A site that mixes greasy helix surfaces with charged side chains and exposed loop backbone poses a chemical problem: a binder must cover the nonpolar parts without stranding polar groups away from water. Here the site belongs to an ArsR family transcriptional regulator from Gammaproteobacteria, and the binder is a nanobody. All structures and binding outcomes below are computed, not measured.

Target sequence: MVATTHSLTDETNSVNREAVIQLLKAMANEHRLSILCSLRDGEVAVSELSRTLPLSQSALSQHLAWLRGQKLVTTRRQAQCIYYRLCDDKVSRIIQLLNQLYCEPEHGDASA

Starting nanobody: EVQLVESGGGLVQAGGSLRLSCVASGISFSSLYMAWYRQPPGNERDWVATISGTSTVYADSVKGRFTVSRDNAKNTLYLQMNSLEPEDTATYYCWDNFFPIWGQGTLVTVSS

Structure prediction before any mutation:
Amino acid sequence: MVATTHSLTDETNSVNREAVIQLLKAMANEHRLSILCSLRDGEVAVSELSRTLPLSQSALSQHLAWLRGQKLVTTRRQAQCIYYRLCDDKVSRIIQLLNQLYCEPEHGDASA
Amino acid sequence: EVQLVESGGGLVQAGGSLRLSCVASGISFSSLYMAWYRQPPGNERDWVATISGTSTVYADSVKGRFTVSRDNAKNTLYLQMNSLEPEDTATYYCWDNFFPIWGQGTLVTVSS
């Protein structure tokens, strides 16, 4: 594929850039970022999100629909409950990187 | 390093009031979502209230009695607790959703 990098760059870089832009746009909203952070350690019932986040039911629904449409979250139904989870680890890895850049002690790293 | 430090706990008679403070260091309080949790003796940690911007939401058990506010210039989150009852006895923790990070807690004891 090295010889075809230019043609892949023309289309693949456009697609990859759009996916990155959409991820960043989804995270650059105060409510969507908080929803994503709430999901980092596993699935959460929509009733729990509604109870603990300062959002109206309709606003929460709209943000969740946006996140589903961008394929950042998915659902699982069990009985009368709907659970949300992250589709993959891209969001949690970004949050973890930000934590590493801002919070971790520099002296605790074995790379010294 | 990022730290949250709670203070203002103590012994108070039923019907009394306390104001808890949570001071952040190593982070700007432009954080989007912060919360108060409490852990009664011998029990699990329970959600109390969440704040994002000026929007707030409260657990039913504290609604109308507790008020969350924050002072971004002082990097301080507050919990004003009025009409305290013995069931409010707990260690109170502040929490930042994004990192995430917990404070060390401050003990509130409400005597009858």

Numbering is sequential along each chain, not by an antibody scheme. Every mutation is in the binder, and each variant is compared with the baseline, the best design so far.

## Variant 1: F98H

In CDR3, F98 rests against target L33 and L98, while its backbone hydrogen-bonds to target R40. Is F98H predicted to be enhancing, neutral or detrimental?

Result: Strongly detrimental. No reliable binding geometry emerges. Histidine is probably too polar for these leucines.

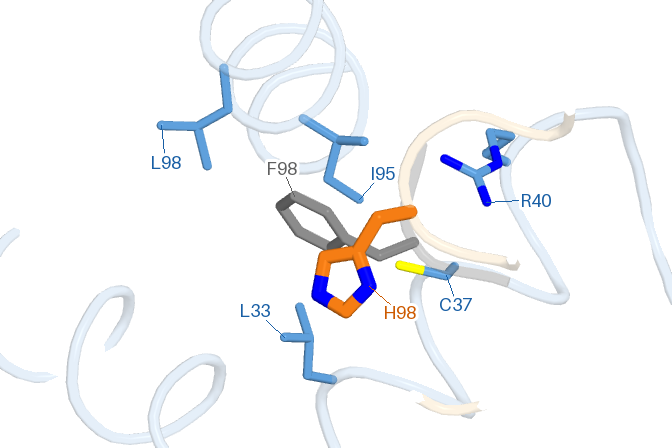
F98H overlaid on the baseline pose near target L33, R40 and L98, with the old side chain gray, the new orange and the target blue. Dashes in these pictures mark polar contacts in a single prediction; only those that persist from model to model count as bonds in the text.

## Variant 2: S55A/F98Y/P100L

Besides F98, this changes S55 in CDR2, which touches target P54, and P100 in CDR3, which touches target R40. Does S55A/F98Y/P100L strengthen predicted binding?

Result: No, it weakens sharply. The complex cannot be modelled confidently, and the three effects cannot be separated.

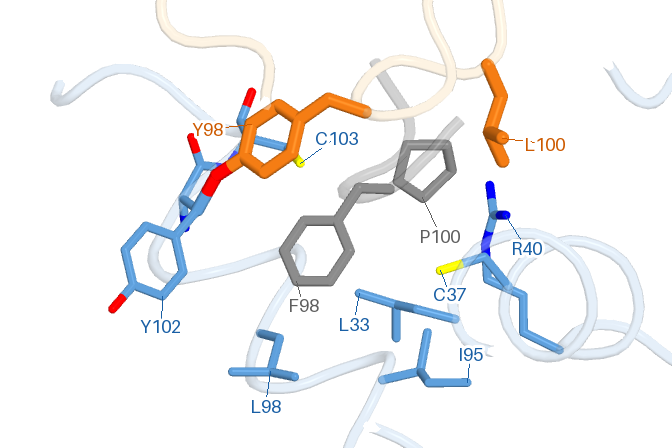
F98Y and P100L near target L33, R40 and L98.

## Variant 3: F98I/F99S/P100S

Between F98 and P100, binder F99 contacts target N99 and C103, and its backbone bonds to target R40 and N99. Is F98I/F99S/P100S likely to gain or lose affinity?

Result: Likely to lose a great deal, with no dependable pose. Removing two aromatic rings and a proline may cost both packing and loop shape.

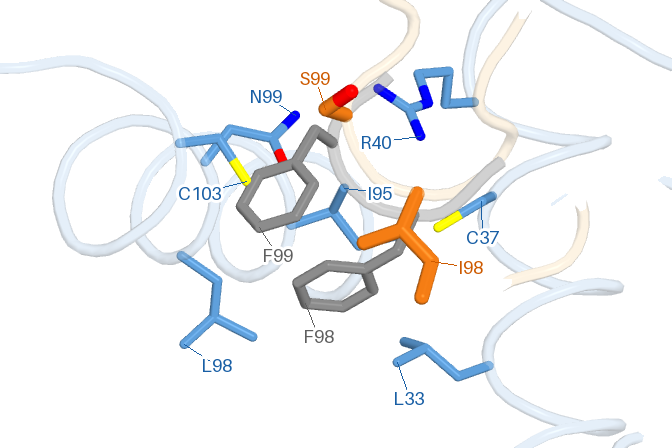
F98I and F99S near target L33, L98, N99 and C103.

## Variant 4: F98Y

F98Y alone adds a hydroxyl to the ring facing the target's leucines. How should its predicted effect be classified?

Result: Strongly detrimental, leaving the binding mode uncertain. The hydroxyl may crowd the site or lack a polar partner. This mutation could by itself account for variant 2.

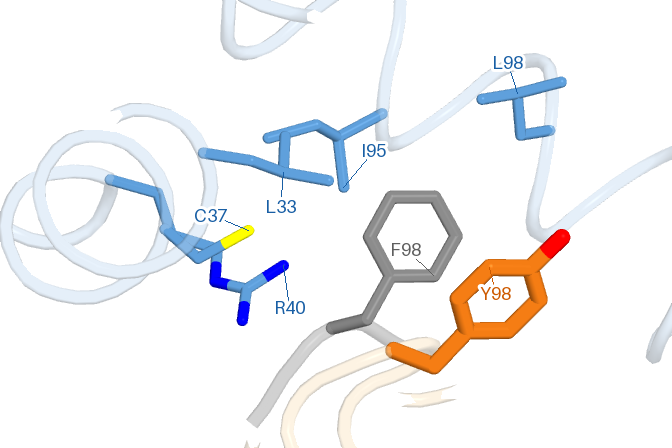
F98Y overlaid on the baseline pose near target L33, I95 and L98.

## Variant 5: F98W

F98W sets a larger ring system against the same leucines. Is binding predicted to be stronger?

Result: No, it roughly matches the baseline, which stays. W98 keeps the old contacts, adds target I95 and hydrogen-bonds to target N99. Binder V2 loses target C103, however, and F99 loses its bond to target N99. A large, mostly nonpolar ring seems acceptable, with gains and losses cancelling.

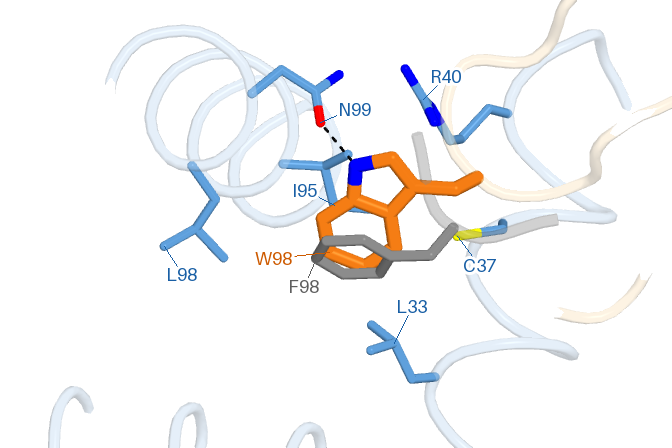
F98W near target L33, I95, L98 and N99.

## Variant 6: F98N

F98N replaces that leucine-facing ring with a small amide. Should affinity rise or fall?

Result: It is predicted to fall steeply, and no convincing complex forms. Asparagine presumably offers too little nonpolar surface.

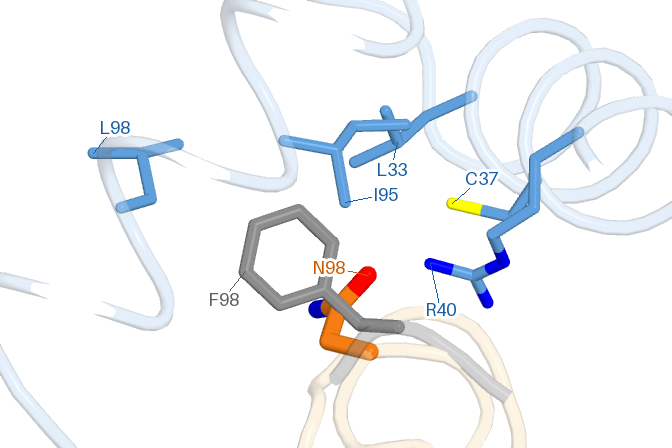
F98N overlaid on the baseline pose near target L33 and L98.

## Variant 7: S55D

S55D puts a negative charge where serine touches target P54. Is the predicted effect enhancing, neutral or detrimental?

Result: Enhancing, and S55D enters the baseline. D55 still touches only that proline, so the contacts do not explain the gain.

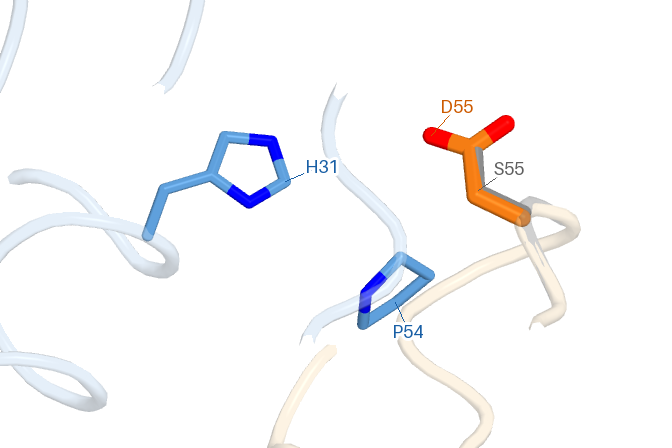
S55D near target H31 and P54.

## Variant 8: N97Q

N97 in CDR3 lies against target S34, with a backbone bond to target R40. Does the longer amide of N97Q improve predicted binding?

Result: No, it is about level, and N97 stays. Q97 keeps those contacts, hydrogen-bonds to target S34 and S38, and reaches C37. Its extra flexibility may offset the added bonds.

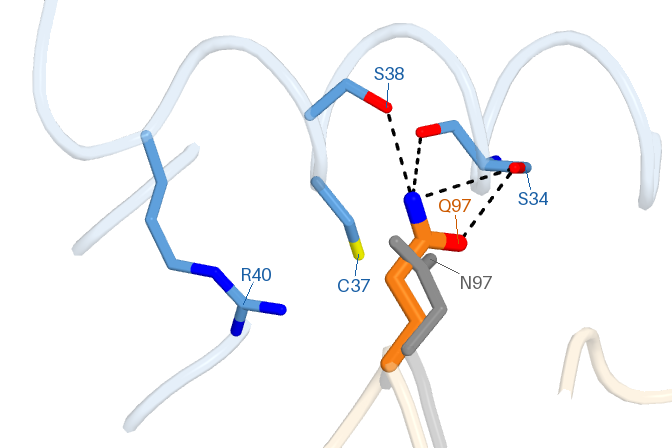
N97Q near target S34, C37, S38 and R40.

## Variant 9: P100N

P100N exchanges the rigid ring beside target R40 for an amide. Is affinity likely to be gained or lost?

Result: Likely gained, and P100N is carried forward. N100 touches the same arginine and nothing new. A polar residue may suit this charged neighborhood, or the loop may relax, but the contacts leave the cause open.

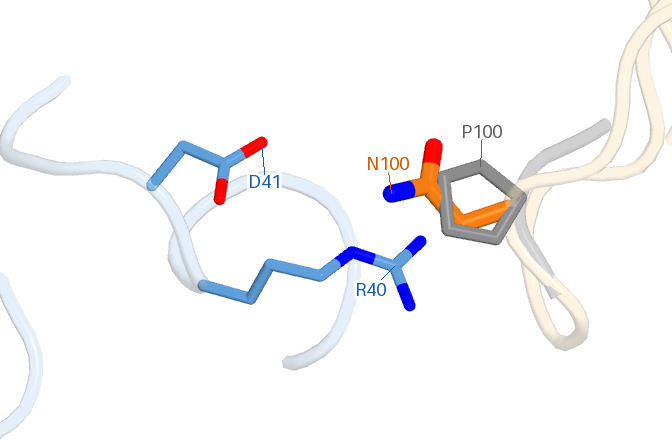
P100N near target R40 and D41.

## Variant 10: Y33M

In CDR1, Y33 lies across target S34, L53 and P54. How should the predicted effect of Y33M be classified?

Result: Neutral, so tyrosine stays. M33 keeps target S34 and L53, while binder S52 picks up P54. A long nonpolar chain can apparently stand in for the ring.

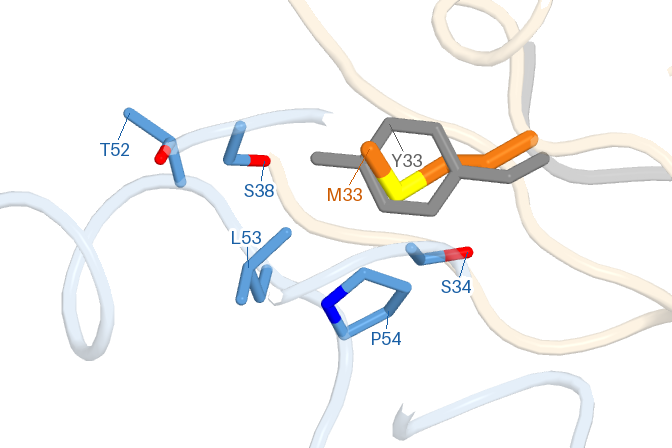
Y33M near target S34, L53 and P54.

## Variant 11: L32F/G53R/V57R

In this baseline, binder L32 (CDR1) and G53 (CDR2) have no persistent partners, while V57 (CDR2) touches target T52, L53 and P54. Does L32F/G53R/V57R bring stronger predicted binding?

Result: Yes, and all three join the baseline. F32 reaches target L33. R53 forms a salt bridge and a backbone hydrogen bond with target E30. R57 bonds to the backbone of target S50, L53 and L55, whose carbonyls should suit its guanidinium. Binder N100 also gains a bond to target D41, while D55 leaves P54. No single mutation can be credited.

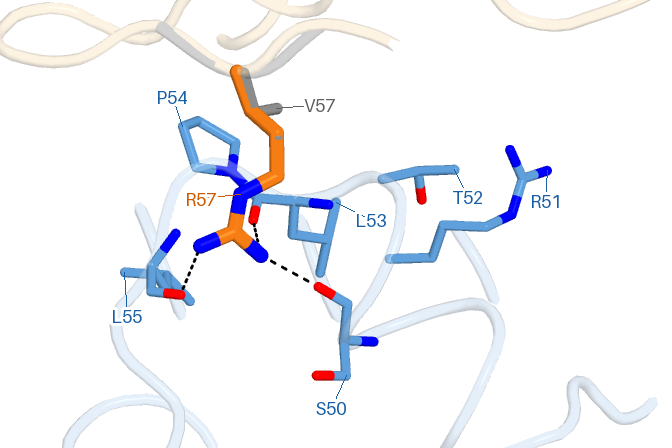
V57R near target S50, L53, P54 and L55.

## Variant 12: G26M/R53G/F98Y

G26 in CDR1 shares a backbone hydrogen bond with target E104, R53 pairs with target E30, and F98 now contacts target N99 too. Is G26M/R53G/F98Y likely to gain or lose affinity?

Result: Likely to lose heavily. M26 and G53 have no lasting contacts, Y98 keeps only target L33, and binder Y33 loses target E30, although D55 regains P54. F98Y is already damaging alone, so the salt bridge's worth remains unknown.

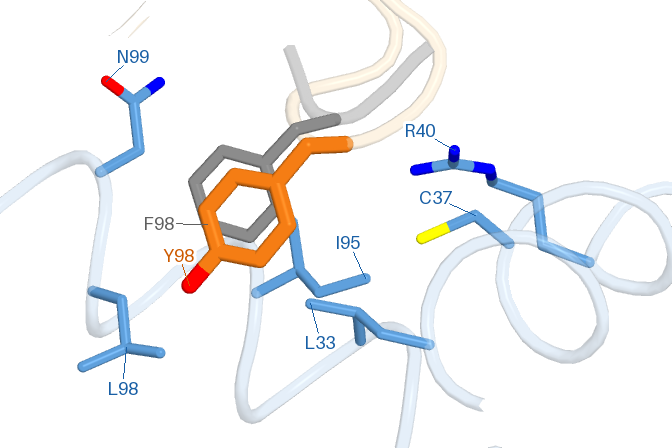
F98Y near target L33, L98 and N99.

## Variant 13: R57S

R57 bonds to the backbone of target S50, L53 and L55 and lies against L53 and P54. Is R57S predicted to be enhancing, neutral or detrimental?

Result: Detrimental. S57 bonds only to target T52's backbone and touches P54, as binder D55 again does. Serine is probably too short to bridge the loop, which supports a role for arginine here.

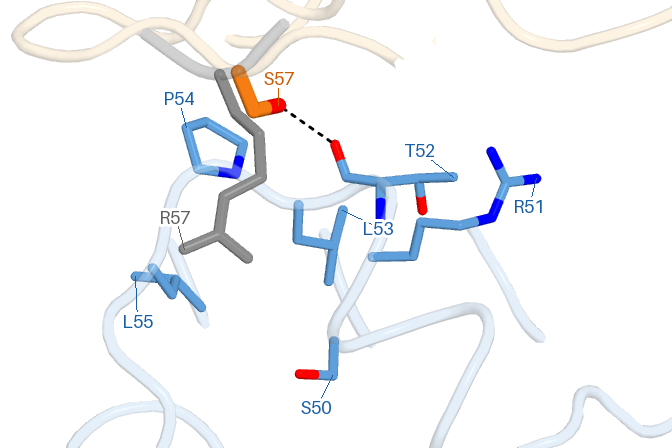
R57S near target S50, T52, L53 and L55.

## Variant 14: Y33H

Binder Y33 now spans target E30, H31, S34, L53 and P54, hydrogen-bonding to H31. Does Y33H strengthen predicted binding?

Result: No, it weakens greatly. H33 contacts only target S34, with a hydrogen bond. Binder R53 loses its backbone bond to target E30, and R57 stops packing against the target loop. Since methionine is tolerated in an earlier baseline, reach and nonpolar surface seem to matter more than aromaticity.

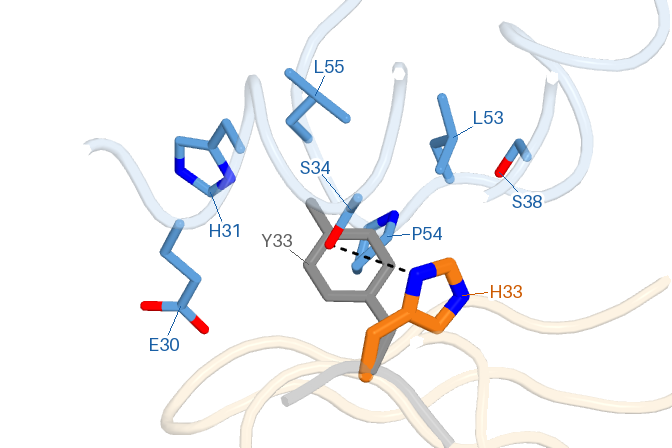
Y33H near target H31, S34, L53 and P54.

## Variant 15: F32I/T50Y/F99P

F32 touches target L33, and F99 touches target N99. T50 in CDR2 bonds to target T52's backbone and meets P54. Should F32I/T50Y/F99P raise or lower affinity?

Result: A large drop is predicted, with no trustworthy pose. Tyrosine may crowd the target loop, or proline may distort CDR3, but neither is tested alone.

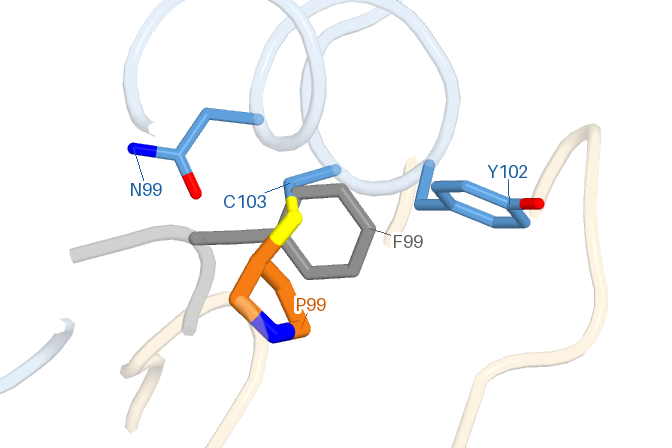
F99P near target N99, Y102 and C103.

## Variant 16: F98H

F98H returns in the current baseline, where F98 contacts target L33, L98 and N99, with backbone bonds to R40 and N99. How should its predicted effect be classified?

Result: Strongly detrimental, again without a settled pose. Gains elsewhere apparently cannot compensate for a polar ring here.

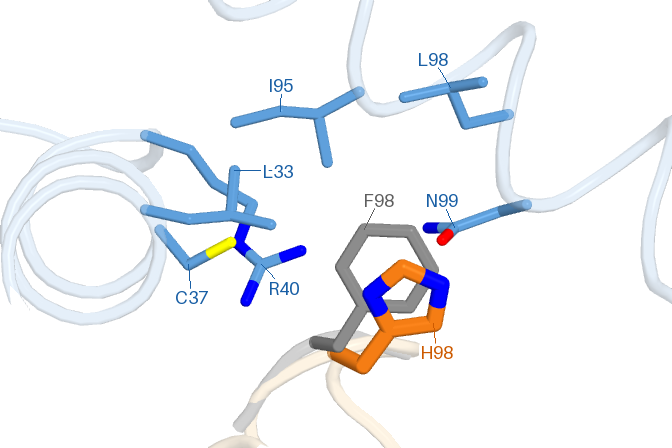
F98H overlaid on the baseline pose near target L33, L98 and N99.

## Variant 17: G26S

G26S adds a small side chain where glycine's backbone bonds to target E104. Is binding predicted to be stronger?

Result: No, it stays about the same, and G26 is kept. S26 has no regular partner, suggesting that the lost bond contributes little.

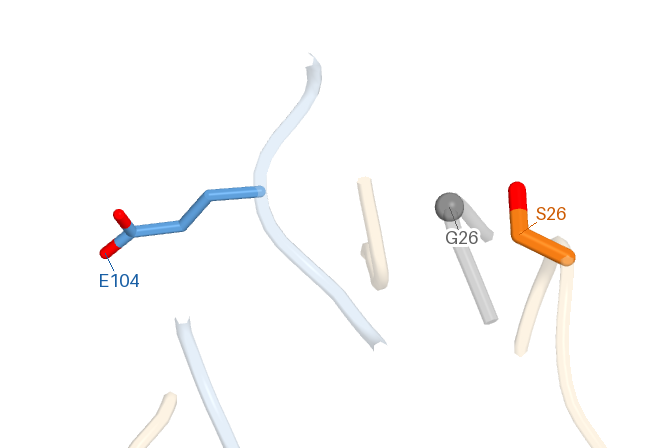
G26S near target E104.

## What the target wants

The best design is variant 11, carrying L32F/G53R/S55D/V57R/P100N. It is predicted to bind far better than the starting nanobody, with a confidently modelled interface.

Final sequence: EVQLVESGGGLVQAGGSLRLSCVASGISFSSFYMAWYRQPPGNERDWVATISRTDTRYADSVKGRFTVSRDNAKNTLYLQMNSLEPEDTATYYCWDNFFNIWGQGTLVTVSS

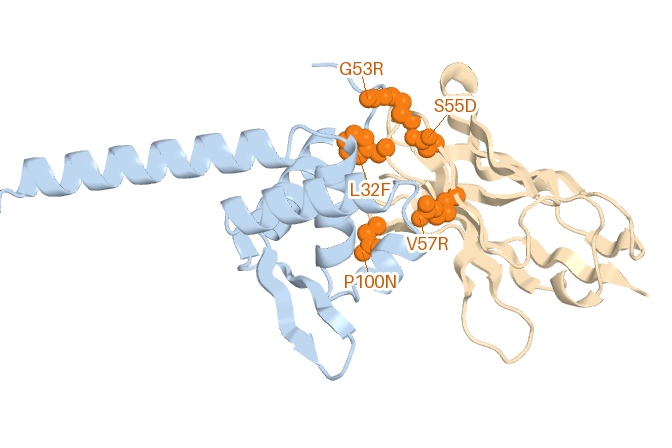
The final complex, with the target pale blue, the binder pale orange and side chains that differ from the start as orange spheres.

The predictions favor a large, mostly nonpolar ring at binder position 98, phenylalanine or tryptophan, against the target's helical L33 and L98. They favor a long packing residue at binder 33, tyrosine or methionine, near target S34 and L53, and arginine at binder 57 to bond with the target's loop backbone.

Aspartate at binder 55 and asparagine at 100 each help, for unclear reasons. Binder F32 and R53 make plausible contacts with target L33 and E30, but are supported only as part of a group. Binder 97 accepts either amide, and 26 accepts glycine or serine.

The predictions argue against histidine, asparagine or tyrosine at binder 98, histidine at 33 and serine at 57. Added hydrogen bonds alone do not guarantee a gain.